# Exploring a nanobody's interface with a DUF4258 protein

The target is a DUF4258 domain-containing protein from Alphaproteobacteria, and the sequence used here may be just one domain of it. The binder is a 123-residue nanobody.

Target sequence: MHLTRHAEHRSIKRNIPMHVMDAIYEFGSPHPSRGLLSLTLDRKAIDLAAEDKVRRRHELCRYSGTYLIVDNEEQIVTVARRTRRFRH

Starting nanobody: QVKLEESGGGSVQAGGSLRLSCAASGHTDDIRIMGWFRQVPGKEREGVARIRTRAGSTWYADSVRDRFTISQDNAKNTVYLQMNSLKLEDTAIYYCTLVYLLGGSPLNRENVWGQGTQVTVSS

Predicted complex (target, then binder):
């Protein structure tokens, strides 16, 4: 069974805690993506967002590879999750 | 309940420099992004530069990369746009903008726009 990418994004978005979404929005590593901006919760982003708090780091690590796509007005268009070892 | 105060616009000869400032006041705790758009009358507005206020990461339009620098003073909720090597094509109305999150939620964000300041580059 194949989920559409749109349906996949909606499903993942609903399962990602708001504090994780906020961390990605502020600290996510930016990459250009088809005229928009991808923000990824990678190691660098986790290091910045955790602020040396071990519990917060562990919480964020559970969502490593999650990314947001934002438009040119910084609205979230898409949220999705990648495997831990794959990054675009 | 967030207000923007813009300053620094004006006229300059090509090759010159200007520095724009934008200060946010009011309920500033939920500001996440500040920056500038510009618009030439009759054309679509375009993003110029943005900074994520907590991470410090920046973004620049290709047309201004390496000539414009955005920076911030977090203690004052103020951002600056240093515009160097100005070209005739940089003539536009420059709008300070920010993204403000209601209740800290990225799903409930507001864009706030300043009134704009004219930048005119002449030969």
């Amino acid at each position: 069974m194949h989920l559409t990418r749109h349906a996949e994004h909606r499903s993942i978005k609903r399962n990602i805690p708001m504090h994780v979404m906020d961390a990605i929005y502020e600290f996510g590593s930016p990459h250009p993506s088809r005229g928009l901006l991808s923000l990824t919760l990678d190691r660098k982003a986790i290091d910045l967002a955790a602020e040396d708090k071990v519990r917060r780091r562990h919480e964020l690590c559970r969502y490593s590879g999650t990314y947001l796509i934002v438009d040119n007005e910084e609205q979230i268009v898409t949220v999705a999750r990648r495997t831990r070892r794959f990054r675009h | 309940q967030v207000k923007l105060e813009e300053s620094g616009g004006g006229s300059v000869q090509a090759g010159g420099s200007l520095r724009l400032s934008c200060a946010a006041s009011g309920h500033t705790d939920d500001i996440r992004i500040m920056g500038w758009f510009r618009q030439v009358p009759g054309k679509e507005r375009e993003g110029v530069a943005r900074i994520r206020t907590r991470a410090g990461s920046t973004w620049y339009a290709d047309s201004v990369r390496d000539r414009f620098t955005i920076s911030q003073d977090n203690a004052k909720n103020t951002v600056y746009l240093q515009m160097n090597s100005l070209k005739l094509e940089d003539t536009a109305i420059y709008y300070c903008t920010l993204v403000y999150l209601l209740g800290g939620s990225p799903l409930n964000r507001e864009n706030v726009w300043g009134q704009g300041t004219q930048v005119t580059v002449s030969s």

The site spans a helical stretch of the target, with hydrophobic M18, M21, Y25 and F27 around acidic D22 and E26, and a loop running from N72 to I76 that carries E73 and E74. All three nanobody binding loops, CDR1 to CDR3, reach it. Residues are numbered sequentially along each chain, without an antibody numbering scheme.

Every structure here is predicted, and every outcome comes from comparing computed interfaces, with nothing measured. Each candidate makes changes to the nanobody and is compared with the working design, the best one so far.

## 1. What does L107->I/R109->K do?

With these two CDR3 changes, the modelled interface is essentially unchanged. I107 keeps leucine's contact with target M18 but loses M21. K109 gives up arginine's hold on target E74 and Q75 and lies against M1 and H2. Elsewhere, nanobody R32 loses its salt bridge to target D22 while R54 gains one to E26. The gains and losses may cancel, and the starting sequence remains the working design.

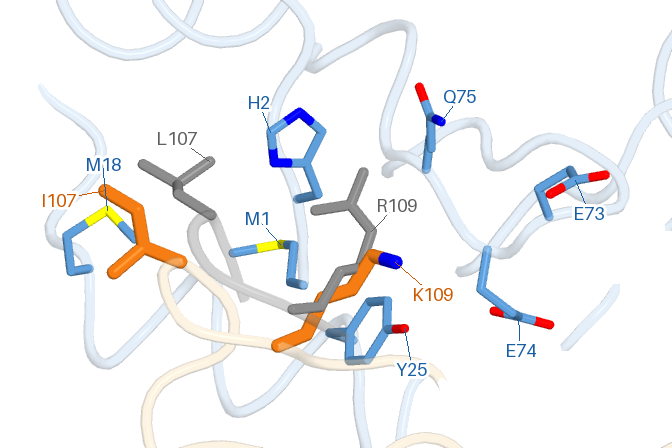
L107->I/R109->K near target M1, H2, M18, E74 and Q75, with old side chains in gray, new ones in orange and target residues in blue. Throughout, dashed lines are the polar contacts of just the one model drawn; the discussion ignores those that don't recur across predictions.

## 2. How does R50->N/R54->W fare?

The modelled interface deteriorates, and the pair is dropped. Both CDR2 arginines face acidic patches: R50 forms a salt bridge with target E74, and R54 with D22 and E51. The candidate has no reliable predicted pose. Losing both positive charges is a plausible cause, though their separate effects are unknown.

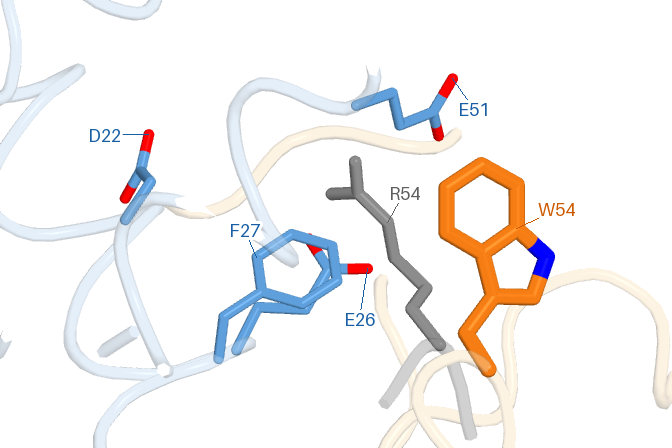
R54->W beside target D22, E26, F27 and E51.

## 3. What happens with T53->S/R109->F?

Together they make the modelled interface deteriorate. T53 in CDR2 only grazes target E26, whereas R109 hydrogen-bonds to the backbone of E74 and rests against Q75. Phenylalanine's ring cannot make that bond, but with no dependable pose, the cause stays open. Neither change is kept.

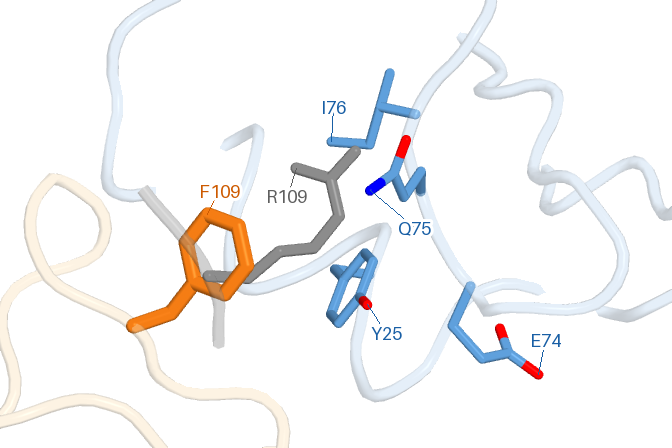
R109->F, overlaid on the earlier design's pose, near target Y25, E74, Q75 and I76.

## 4. Where does I33->L/R54->P lead?

It leads to a deterioration in the modelled interface, so the working design stands. I33 in CDR1 lies against target Y25 and E74, and leucine would branch differently there. Proline at 54 removes the charge facing target D22 and E51 and restricts the CDR2 backbone. Either could matter, as the candidate's placement is too uncertain to inspect.

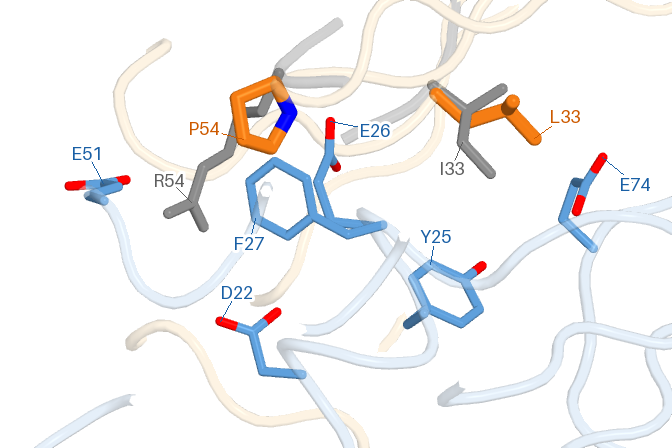
I33->L/R54->P, overlaid on the earlier design's pose, with target D22, Y25, E26, E51 and E74.

## 5. What about I33->V alone?

The modelled interface improves, and V33 enters the working design. Valine is one carbon smaller, yet still touches target Y25 and E74. Around it, nanobody R54 gains a salt bridge to target E26, R32 meets E26 and R50 meets N72. Backbone hydrogen bonds from R54 and A55 to E26 disappear, as does V99's contact with Y25. The smaller side chain may let the neighbouring arginines settle more favorably.

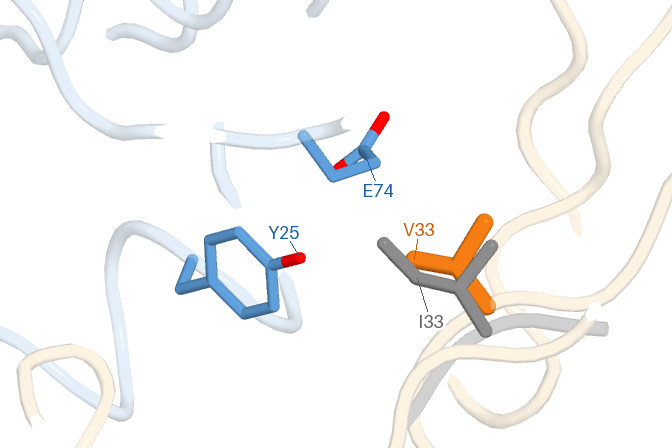
I33->V beside target Y25 and E74.

## 6. What comes of R52->N/A55->S/R109->I?

The modelled interface deteriorates sharply, and all three are discarded. R52 in CDR2 hydrogen-bonds to the backbone of target Y25, touches L39 and forms a salt bridge with E74. Short, neutral asparagine is unlikely to do all that. A55's contact with target F27 and R109's with the E74 loop are also at stake, and no trustworthy pose emerges to separate the effects.

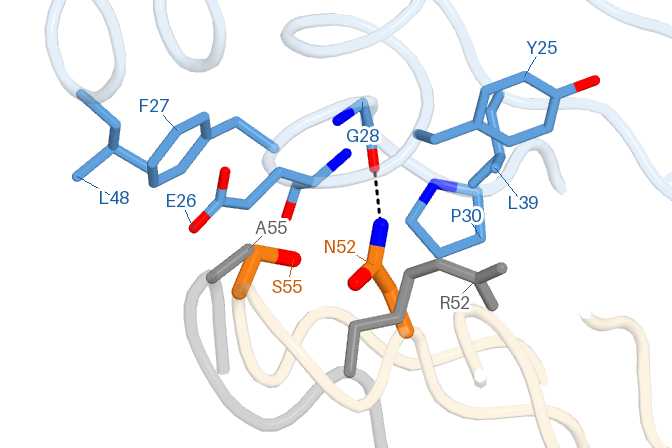
R52->N/A55->S near target Y25, E26, F27 and L39.

## 7. What is the effect of R54->F/L107->F/R109->L?

This trio brings a large deterioration in the modelled interface and is set aside. In the working design, R54 pairs with target E26, L107 touches M18 and R109 bonds to the backbone of E74. The candidate cannot be placed with confidence. Removing two positive charges beside an acidic surface may be costly, but no single change can be judged from this result.

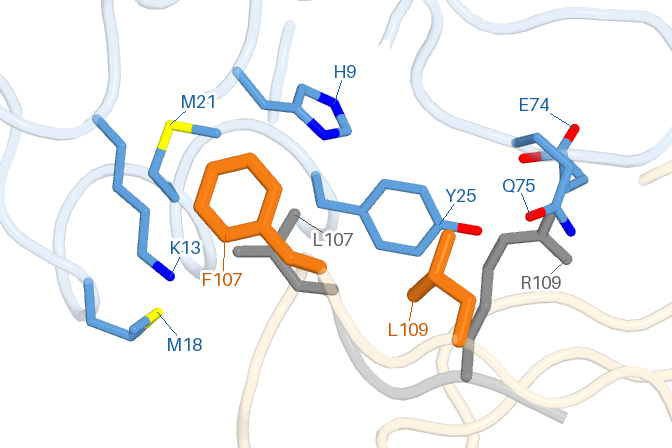
L107->F/R109->L near target M18, M21, E74 and Q75.

## 8. How does S105->N compare?

With asparagine at this CDR3 position, the modelled interface improves. Serine only brushes target M18, while the longer asparagine settles against it. No other contact changes, so a closer fit to the methionine is the likely explanation. N105 is carried forward.

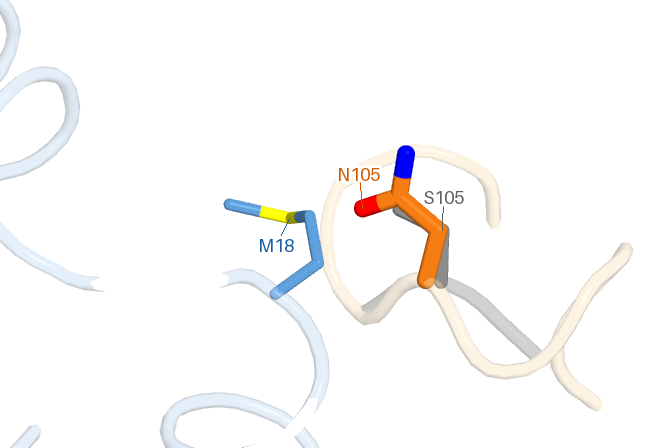
S105->N beside target M18.

## 9. What does V33->A/R52->N/S57->N do?

The modelled interface deteriorates markedly, leaving the working design as it is. Alanine offers less surface to target Y25 and E74, and asparagine replaces the small S57 that lies against target P30. No convincing pose is found. R52->N also appears in candidate 6, which casts suspicion on it without isolating it.

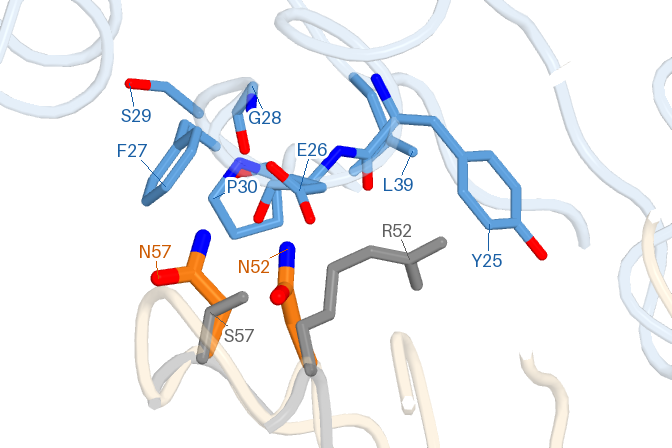
R52->N/S57->N, overlaid on the earlier design's pose, near target Y25, E26, P30 and L39.

## 10. What follows from L101->M/N105->D?

These CDR3 changes make the modelled interface deteriorate, and neither stays. L101 rests against the ring of target Y25, but methionine meets D22 instead. D105 hardly reaches target M18, although nanobody P106 gains contact with it. Aspartate is close to asparagine in shape, so its negative charge may be unwelcome by this acidic site. The lost Y25 contact could matter just as much.

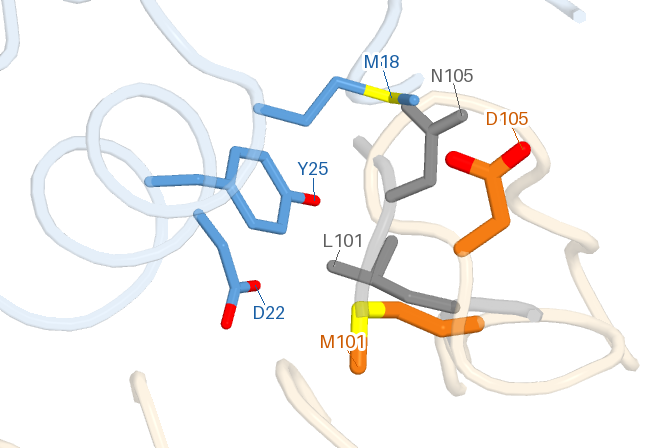
L101->M/N105->D with target M18, D22 and Y25.

## 11. What happens with R50->Y?

The modelled interface deteriorates steeply, so R50 stays. Tyrosine preserves the hydrogen bond to the backbone of target N72, but loses the salt bridge to E74 and the close contact with both residues. Since this change comes alone, it is good evidence that a hydrogen bond is insufficient here. Arginine's charge and reach probably both count.

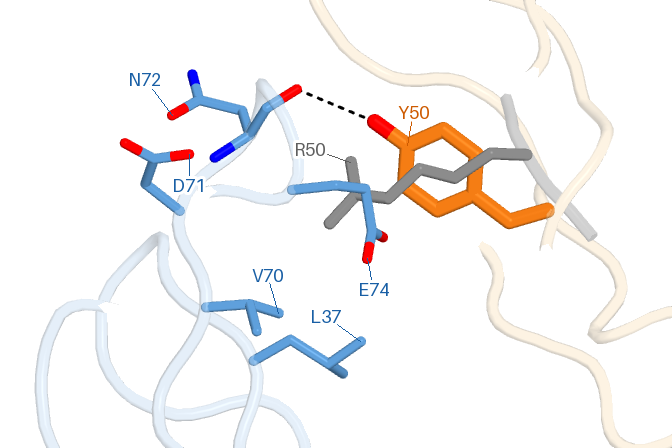
R50->Y near target D71, N72 and E74.

## 12. How does R52->K/L101->T fare?

A large deterioration in the modelled interface rules this pair out. K52 keeps the positive charge and the bond to target Y25's backbone, yet loses L39 and the E74 salt bridge. Lysine may be unable to span the partners that arginine's broad tip reaches. T101 also loses leucine's contact with Y25, and nanobody R54 loses its salt bridge to target E26, so the blame may be shared.

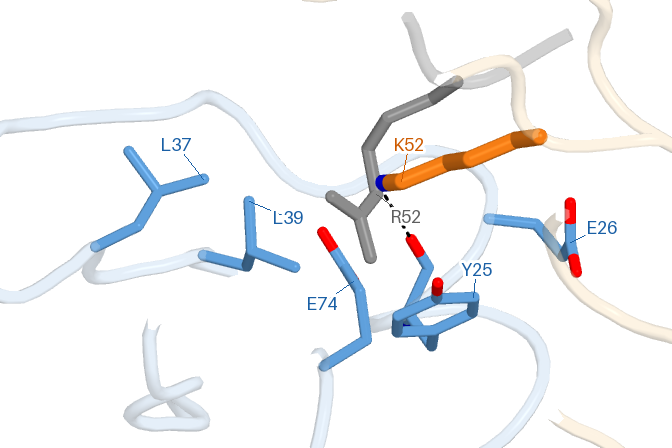
R52->K near target Y25, L39 and E74.

## 13. Where does R32->Y/R52->Y/P106->R lead?

The modelled interface deteriorates greatly, and none of these is retained. R32 in CDR1 forms salt bridges with target D22 and E26, R52 forms one with E74, and P106 in CDR3 nestles against M21, D22 and Y25. The candidate removes those arginines and replaces a compact ring with a long, charged chain. Its pose is unresolved, so any of these could be responsible.

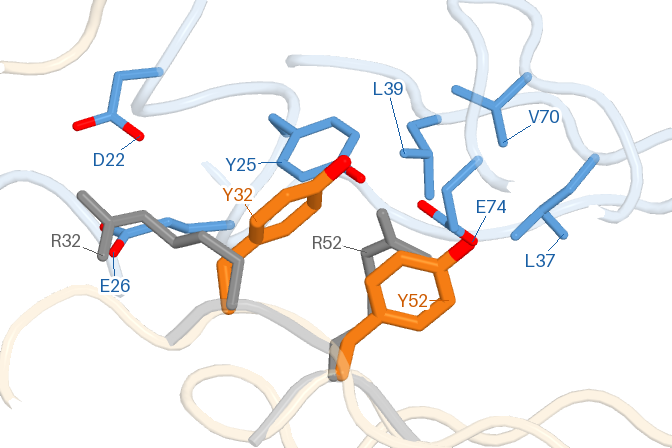
R32->Y/R52->Y, overlaid on the earlier design's pose, near target D22, Y25, E26 and E74.

## 14. What about N105->T?

With threonine, the modelled interface deteriorates, and N105 remains. Like the original serine, T105 only skims target M18. Nanobody framework residue F37 also loses contact with target E73. A short hydroxyl-bearing side chain seems unable to match asparagine's fit.

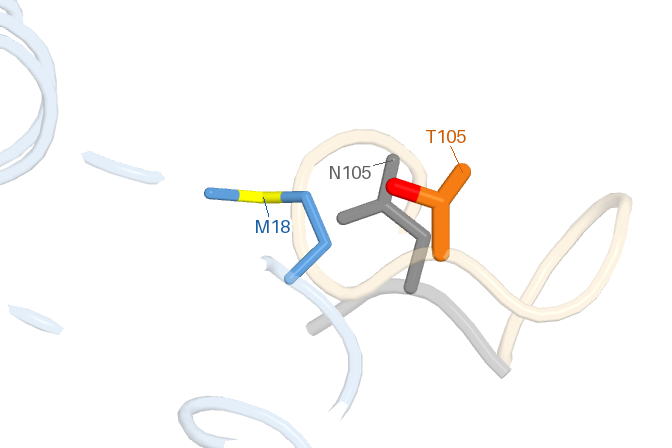
N105->T beside target M18.

## 15. What comes of L102->K/L107->F?

The modelled interface improves, and both CDR3 changes join the working design. F107 keeps leucine's contacts with target M18 and M21 and extends to K13 and I76, while nanobody V33 loses contact with target Y25. Position 102 has no consistent target contact before or after. The larger ring covering a hydrophobic patch is the visible explanation, but the pair is not separated, and L107->F fares differently alongside the other changes in candidate 7.

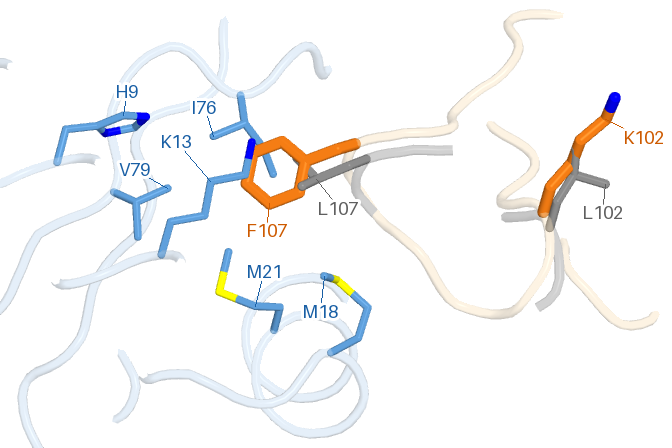
L102->K/L107->F with target K13, M18, M21 and I76.

## 16. What is the effect of T53->I/Y100->R/R109->I?

Here the modelled interface improves, and all three are carried forward. I109 still lies against target E74 and Q75, despite giving up arginine's hydrogen bonds to that loop, so those bonds are dispensable in this setting. Positions 53 and 100 make no lasting target contact in either form. Nanobody F107 gains contact with target T4, but the contacts do not clearly explain the gain.

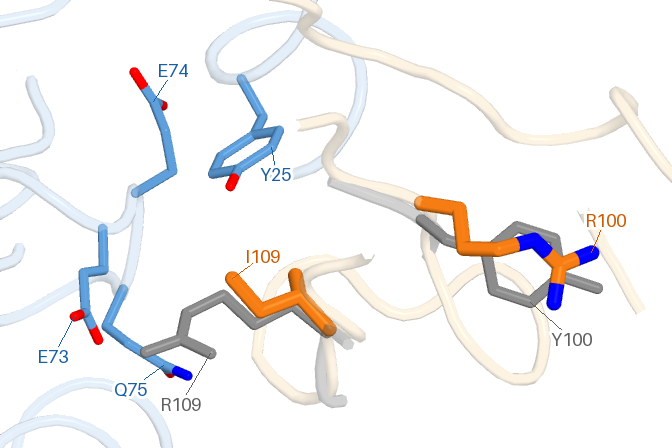
Y100->R/R109->I near target Y25, E73, E74 and Q75.

## 17. What does A55->S/N105->S/F107->L do?

The modelled interface deteriorates heavily, and the working design is retained. By now F107 touches target T4, A7, E8, S11, M18, M21, I76 and V79, and leucine loses T4, S11 and V79. S105 has only a faint contact with M18. S55 gains a hydrogen bond to target E26's backbone, while nanobody R52 loses its bond to Y25. Reduced CDR3 packing probably contributes, though the three changes cannot be disentangled.

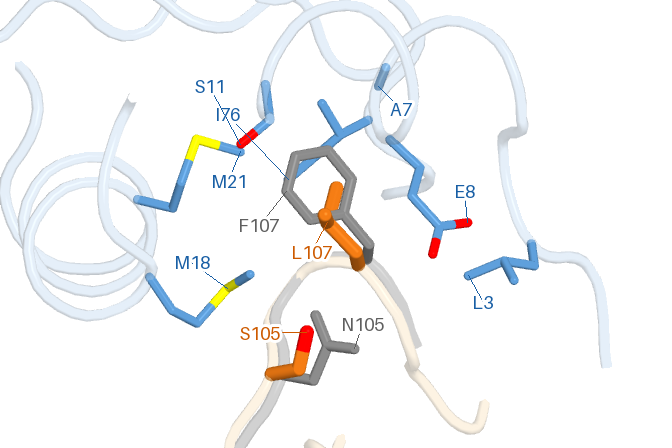
N105->S/F107->L near target A7, E8, S11, M18, M21 and I76.

## 18. What happens with N105->V?

The modelled interface deteriorates severely, and the change is rejected. Valine makes no stable contact with target M18 or any other target residue. Nanobody L101 also loses target Y25, and P106 loses M18 and M21, although R50 gains a hydrogen bond to D71's backbone. Valine, like threonine, branches close to the backbone, which may disturb this part of CDR3.

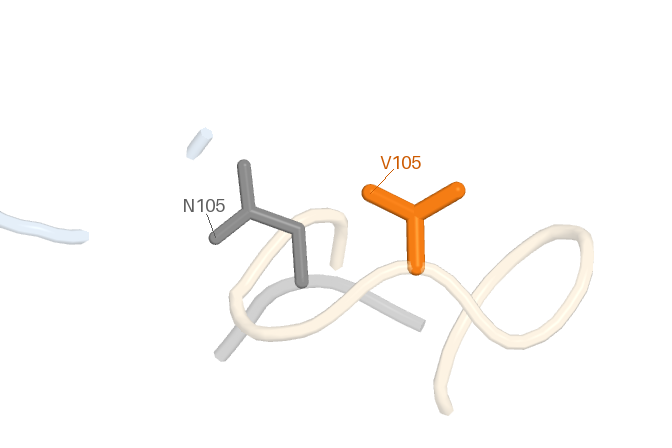
N105->V, with the old binder overlaid on the new pose and no target residue close enough to be drawn.

## What does this target want from a binder?

The best design is candidate 16, which carries I33->V/T53->I/Y100->R/L102->K/S105->N/L107->F/R109->I. Its modelled interface is confidently predicted and greatly improved over the start.

Final nanobody: QVKLEESGGGSVQAGGSLRLSCAASGHTDDIRVMGWFRQVPGKEREGVARIRIRAGSTWYADSVRDRFTISQDNAKNTVYLQMNSLKLEDTAIYYCTLVRLKGGNPFNIENVWGQGTQVTVSS

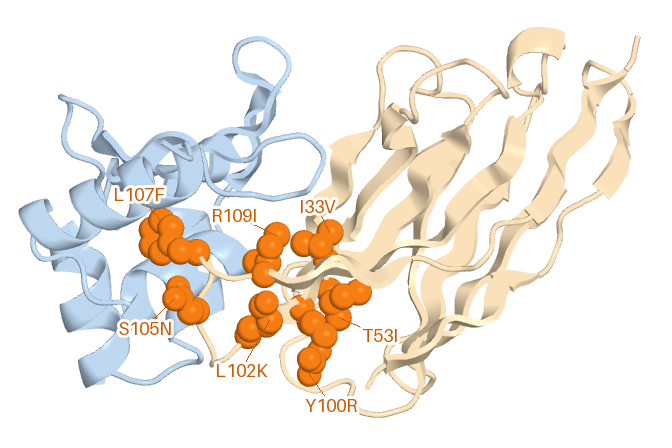
The whole final complex, with the target in pale blue, the nanobody in pale orange and side chains that differ from the start as orange spheres.

The predictions favor arginines facing the target's acidic residues: nanobody R32 at D22 and E26, R54 at E26 and E51, and R50 and R52 at E74. Every candidate replacing one of them fares worse, although only R50 is tested alone. Beside them, the compact V33 is preferred to isoleucine.

In CDR3, the predictions favor close packing: L101 against target Y25, P106 along the M18 to Y25 helix, and a large aromatic at 107 covering M18, M21, I76 and their neighbours. Position 105 does best with asparagine against M18, while 109 accepts hydrophobic isoleucine against E74 and Q75. I53, R100 and K102 arrive with other changes, and their individual value is unknown.

The predictions argue against giving up the CDR1 and CDR2 arginines, even for lysine at 52 in the pairing tried, and against serine, threonine or valine at 105. With less certainty, they also disfavor aspartate at 105 and changes that give up L101's contact with target Y25 or shrink F107.